# A minibinder against a Parcubacteria HIT family protein

The binder covered a patch formed by a short helix near the target's N-terminus, the loops on either side of it, and two loops from further along the chain. Isoleucines and prolines made much of this surface hydrophobic, while one edge was charged.

Target, a HIT family protein from the Parcubacteria group (possibly a single domain): MASNTKEPVHEKREECIFCAIAARSIPAEVVYEDENIIAFLDIHPHAPAHTVVIPKTHAATLLDLPEKDLQPLFTAVKKITRALLAAVAADGMTIGINHGKAAGQAIPHLHVHLMPRFRGDGGGSLHSVVRNVPQEPLEKLAARVRESLQSLS

Starting binder, 90 residues: MSVLERIAEEIKELVKEKYGPKEVVVKLYKRPGKPLPNVNVIINAEKVSKEEIEKLRKEIKRRYPEVRNFKIVILFLDEEEFNYIIPQYQ

Predicted complex (target, then binder):
């Protein structure tokens, strides 16, 4: 029987918490939803209205997300950021992705954190998240990165 | 205790006997705009295969006809994932 859809079918994983939230199968404080994207408040917030923005399709990391879903994701991030800044009268926003387990990704479903920032909130910047000063000259590392990018074409 | 609450406790015991999890939470979740709730089975244990999850779902429906038409959500979660989601069920 032919599928009755005018919208793309999203890949789902049964054991994925975020897929279950996207399907509205488990509770979450959803603040935004469109055909490709859903966003909800983080249950363990690091700031007022700390929000998580996810694609409805299952992609473990940014590298797994289909190209067609990149623009919808970051269009939603932009819209939600504007709304959050107004909703909690924030002075700024920390926007970030933990890519892979080594960077602290606990849920293997791509999610973008939006954390409203306030003057005096005691938080740091991205400079304080990672401390692994390189031992090689910057020029040598840059050459290696450029070579790697050329090999992807 | 309602019939569905009793069934939720029985599902919890079934899961405990079968998998020996660190913790199990079984809750009915009333989805907005839907006629039937979900049965959400949240299990703090080693992950199992998709096939094992489907077998468990079928066994629950076989044992408890009252929830046969309900959506049964089964999540095997490690400690970090379990502790992340569980406040939603308190």
């Amino acid at each position: 029987m032919a599928s009755n859809t005018k919208e793309p079918v999203h890949e789902k994983r049964e054991e994925c918490i975020f897929c279950a939230i996207a399907a509205r199968s488990i509770p979450a404080e959803v603040v935004y939803e469109d055909e490709n994207i859903i966003a909800f408040l983080d249950i363990h917030p690091h700031a007022p209205a700390h929000t998580v923005v996810i694609p409805k399709t299952h992609a473990a990391t940014l590298l797994d997300l289909p190209e067609k879903d990149l623009q919808p994701l970051f269009t939603a991030v932009k819209k939600i950021t504007r709304a959050l800044l107004a909703a909690v009268a924030a002075d700024g926003m920390t926007i970030g992705i933990n890519h892979g387990k080594a960077a602290g990704q606990a849920i293997p479903h791509l999610h973008v954190h939006l954390m409203p920032r306030f003057r005096g909130d005691g938080g740091g910047s991205l400079h304080s998240v990672v401390r692994n000063v390189p031992q090689e000259p910057l020029e040598k590392l840059a050459a290696r990165v450029r070579e790697s990018l050329q090999s992807l074409s | 205790m309602s019939v569905l609450e009793r069934i939720a406790e029985e599902i919890k015991e079934l899961v405990k006997e079968k998998y020996g999890p660190k913790e199990v939470v079984v809750k009915l979740y009333k989805r907005p705009g839907k006629p039937l709730p979900n049965v959400n089975v949240i299990i703090n244990a080693e992950k199992v295969s998709k096939e094992e999850i489907e077998k468990l779902r079928k066994e629950i429906k076989r044992r408890y006809p009252e929830v046969r038409n309900f959506k049964i959500v089964i999540l095997f979660l490690d400690e970090e994932e379990f502790n992340y989601i569980i406040p939603q069920y308190q």

All structures and binding changes described here came from a model's predictions, and none was measured. Each variant was compared with the template, meaning the best design up to that point.

## Helix 4 and the strands

The first variant combined I53D in helix 2 with P87A in helix 4. Ile53 had grazed the target's Glu14, and Pro87 had rested on target Ile43. The pair was predicted to impair binding and was dropped. No reliable pose emerged, so charge repulsion from Glu14 and lost proline packing remained only possible explanations.

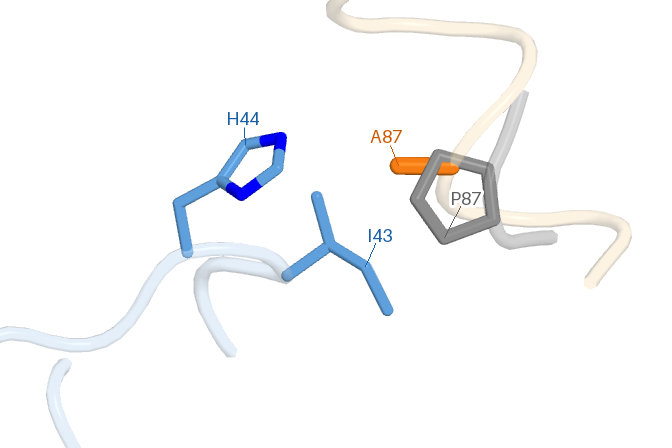
P87A near target Ile43 and His44, with the old side chain gray, the new one orange and target residues blue. Each close-up shows one of several predicted models, with close polar atoms joined by dashes; the text follows the consensus of the predictions, so the two can differ.

K71R and E81V replaced a strand 3 lysine that hydrogen-bonded to target Ser25 and a helix 4 glutamate lying against target Ile17 and Ile107. Predicted affinity fell, and the template was kept. The binder again could not be placed with confidence, leaving the cause unclear.

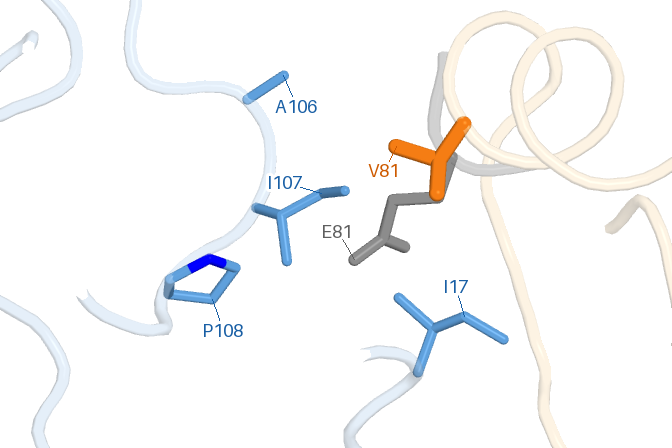
E81V near target Ile17, Ala106, Ile107 and Pro108.

Y29W enlarged a strand 1 ring that covered target Ser25, Ile26 and Pro27, while E46P altered a loop residue with no steady contact. Together they were predicted to be neutral and were not adopted. Trp29 also reached target Arg24, but tyrosine apparently covered this loop well enough.

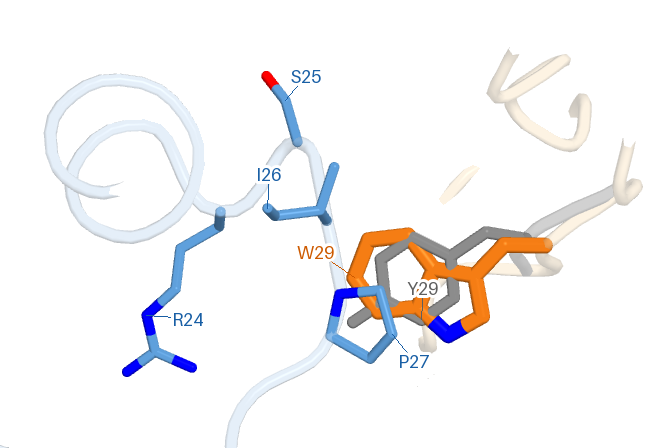
Y29W beside target Arg24, Ser25, Ile26 and Pro27.

## Helices 2 and 4

K61Y changed a helix 2 residue with no lasting contact, and E81Q removed the charge beside target Ile17 and Ile107. This variant ranked higher and became the template. Gln81 kept the Ile17 contact, Tyr61 made no steady contact, and binder Lys47 settled against target Glu15. A neutral amide may suit the hydrophobic surroundings better than a carboxylate, though neither change was tested alone.

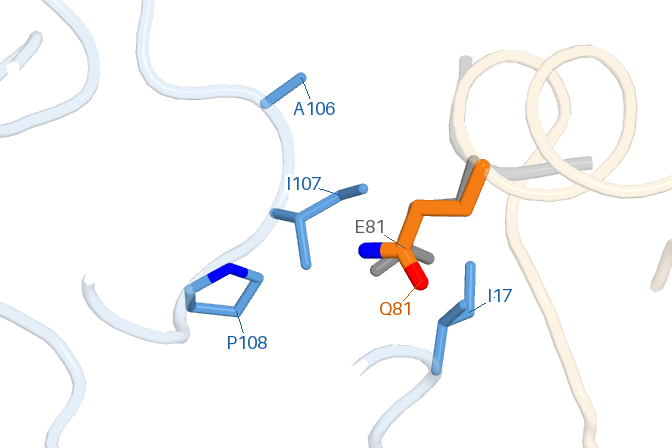
E81Q with target Ile17, Ala106, Ile107 and Pro108.

Y89F removed the hydroxyl from a helix 4 ring that lay on target Pro27. The change was predicted to be beneficial and was carried forward. Phe89 packed against both Ile26 and Pro27 of the target, suggesting that a wholly nonpolar ring fitted this spot better.

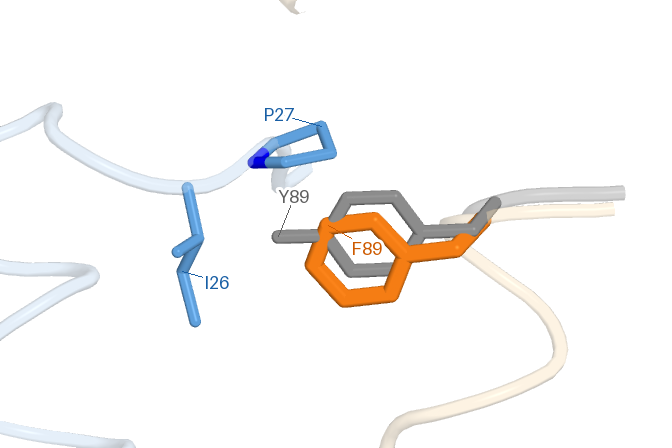
Y89F next to target Ile26 and Pro27.

I53V shortened the helix 2 side chain that brushed target Glu14. Predicted affinity hardly moved, so isoleucine stayed. Valine made the same glancing contact, and the missing methyl group probably contributed little.

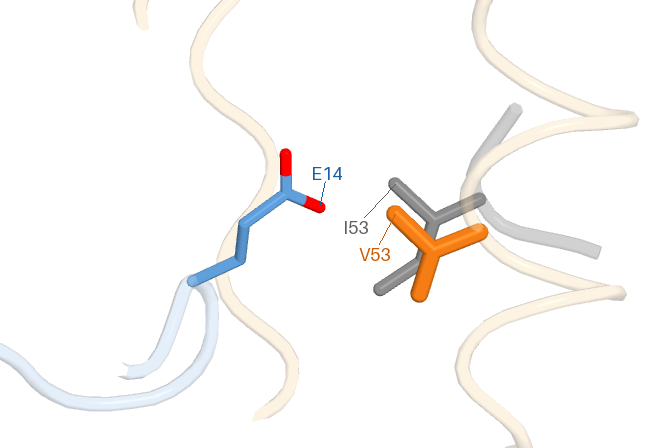
I53V near target Glu14.

V73T and Y84T came next. Val73, in strand 3, had only skimmed target Ser25 and Ile26. Tyr84, in helix 4, had packed among target Ile17, Phe18, Ile43, His44 and Ile107, with a hydrogen bond to Asp42 and a backbone one to His44. The predicted effect was strongly negative, and both were discarded. Thr73 leaned on Ser25, but Thr84 scarcely reached Ile43 and His44. Emptying the tyrosine's pocket was the likelier cause, although Thr73 may have contributed.

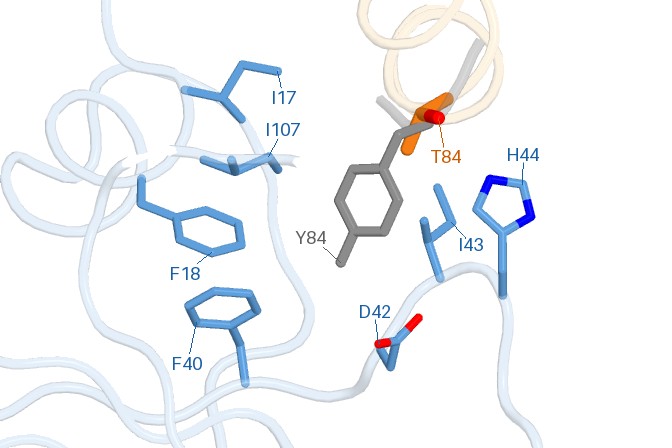
Y84T among target Ile17, Phe18, Phe40, Asp42, Ile43, His44 and Ile107.

In helix 2, R57Y replaced an arginine salt-bridged to target Glu14, and K58E reversed a charge that had no steady partner. The pair was predicted to improve binding and entered the template. Tyr57 packed on target Arg13, while Glu58 remained free. Binder Glu54 now paired with Arg13, Lys71 took over Glu14, and Leu75 reached target Ile17. A less positive helix may have accommodated Arg13 and allowed this rearrangement.

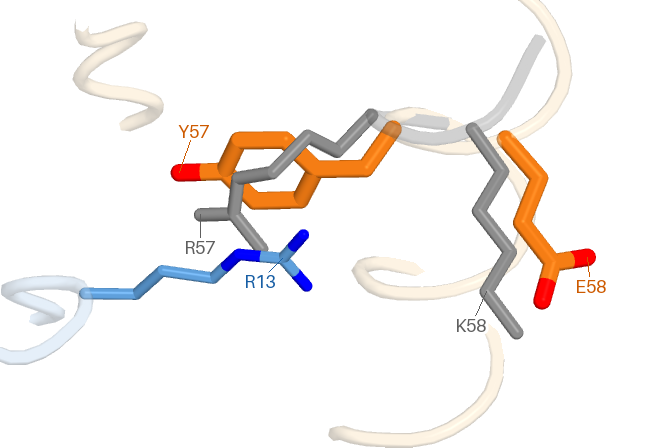
R57Y and K58E near target Arg13, with the old binder laid onto the new pose.

Q88K altered a helix 4 glutamine that hydrogen-bonded to the backbone of target Pro27 and packed on target Ile43. It was predicted to be deleterious and was rejected. Lys88 touched both residues but lacked the hydrogen bond, and its charge may have been poorly suited to these nonpolar neighbors.

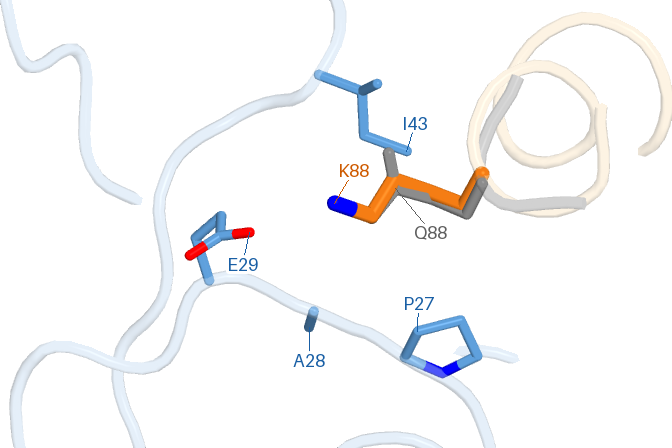
Q88K with target Pro27, Ala28, Glu29 and Ile43.

## Around the target's Ser25 loop

A8L in helix 1, N38A in strand 2 and N69D in helix 3 were made together. Only Asn38 had held a steady contact, a hydrogen bond to the backbone of target Ser25. Predicted affinity rose, and all three joined the template. Ala38 barely met Ser25, and the other two still had no steady partner. Binder Arg31, however, gained a salt bridge to target Glu11, a hydrogen bond to the Arg24 backbone and packing on Ser25, while Gln88 lost its hydrogen bond. The smaller alanine may have made room for Arg31, but the changes were never separated.

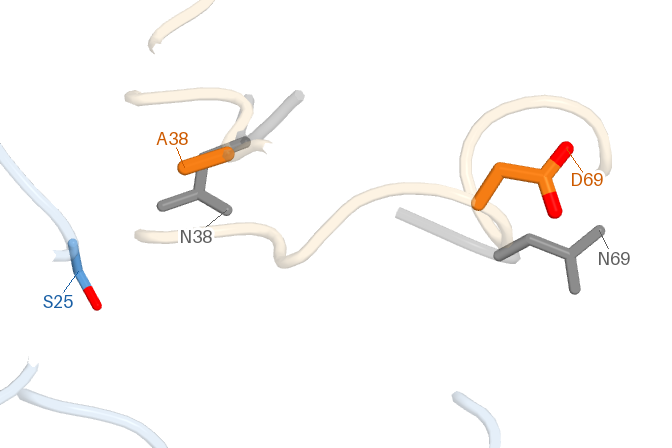
N38A and N69D, shown with target Ser25.

K71T was paired with F89Y. By then Lys71 formed salt bridges with target Glu11 and Glu14 and hydrogen bonds to Ser25 and the Lys12 backbone, while Phe89 covered target Ile26 and Pro27. The variant ranked far lower and was set aside. Thr71 only grazed Glu11 and Ser25, and Tyr89 lost Ile26. Threonine, short and uncharged, presumably could not sustain the polar network, and the restored hydroxyl undid an earlier predicted gain.

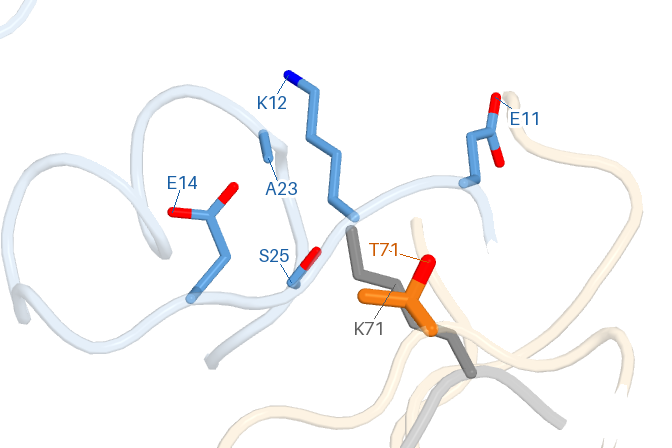
K71T among target Glu11, Lys12, Glu14, Ala23 and Ser25.

P32M changed a loop proline that brushed target Arg24, and Q88F replaced the glutamine lying on target Pro27 and Ile43. They were predicted to impair binding severely, and neither was retained. Met32 stayed peripheral, and Phe88 added a contact with target Ile21. Elsewhere, binder Lys71, Leu75 and Tyr84 lost interactions with target Ser25, Ile26 and Asp42, respectively. The bulky ring may have displaced its neighbors, or losing proline may have loosened the loop.

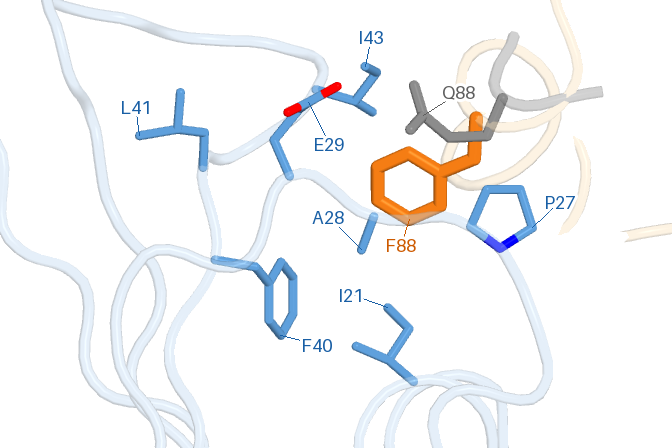
Q88F with target Ile21, Pro27, Ala28, Glu29, Phe40, Leu41 and Ile43.

## Helix 2 and the adjoining strands

Another variant carried Y29L, E54R and Y61F. Tyr29 had covered target Ser25 through Pro27, Glu54 had paired with target Arg13, and Tyr61 had come to rest on target Pro8. Predicted affinity dropped sharply, leaving the template unchanged. No dependable pose was found. An arginine facing Arg13 or the missing ring at position 29 could each have been responsible.

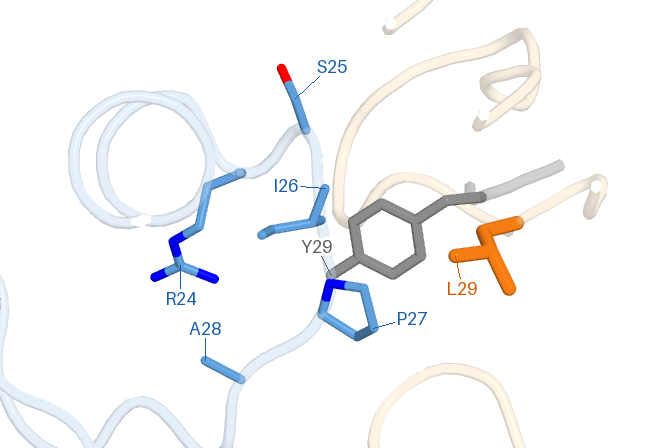
Y29L beside target Arg24, Ser25, Ile26, Pro27 and Ala28.

Y57N removed the ring lying against target Arg13, and E58R made its contact-free neighbor positive. The predicted effect was negative, so both were dropped. Neither new residue held a steady contact, and binder Arg31 lost its bonds to target Glu11, Ala23 and Arg24. This again suggested a preference for a ring and less positive charge here, without distinguishing the two.

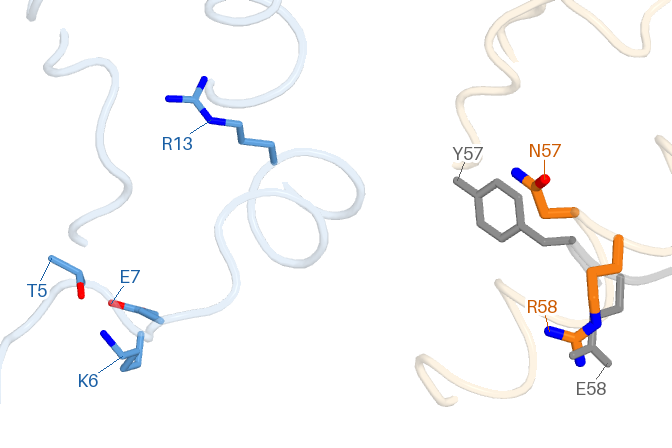
Y57N and E58R near target Thr5, Lys6, Glu7 and Arg13.

V73E put an acid in strand 3, where valine had lightly touched target Glu14, Ser25 and Ile26. It ranked lower and was not kept. Glu73 formed a salt bridge with target Arg13, hydrogen-bonded to Ser25 and packed on Ala20. However, binder Glu54 and Tyr57 lost Arg13, and Arg31 lost target Glu11. The new acid seemed to compete for Arg13 at the expense of the existing network.

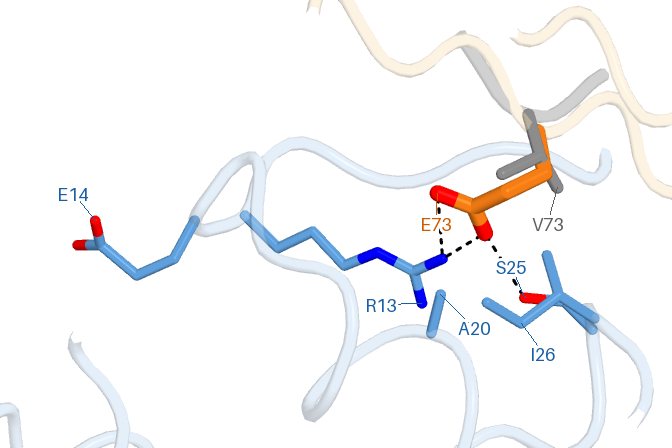
V73E among target Arg13, Glu14, Ala20, Ser25 and Ile26.

## The complete interface

The best design carried A8L, N38A, R57Y, K58E, K61Y, N69D, E81Q and Y89F. It ranked far higher than the starting binder, and its interface was predicted with confidence.

Final binder: MSVLERILEEIKELVKEKYGPKEVVVKLYKRPGKPLPAVNVIINAEKVSKEEIEKLYEEIYRRYPEVRDFKIVILFLDEEQFNYIIPQFQ

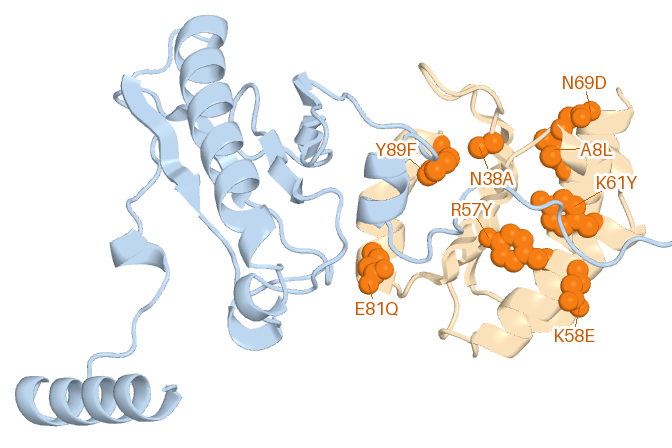
The final complex, with the target pale blue, the binder pale orange and side chains that differ from the start as orange spheres.

On the hydrophobic surface, the predictions favored aromatic binder residues: Tyr84 in the pocket by target Phe18, Ile43 and His44, and Phe89 and a large ring at position 29 over target Ile26 and Pro27. Binder Leu75, Leu77, Ile85 and Pro87 supplied further packing, with neutral glutamines at 81 and 88.

At the charged edge, they favored binder Lys71 and Arg31 toward the target's glutamates, and Glu54 and Tyr57 toward its Arg13. They argued against a hydroxyl at binder position 89, lysine at 88 and an acid at 73. Less certainly, because these came with other changes, they disfavored short side chains at 71 and 84, a bulky ring at 88 and added positive charge on helix 2.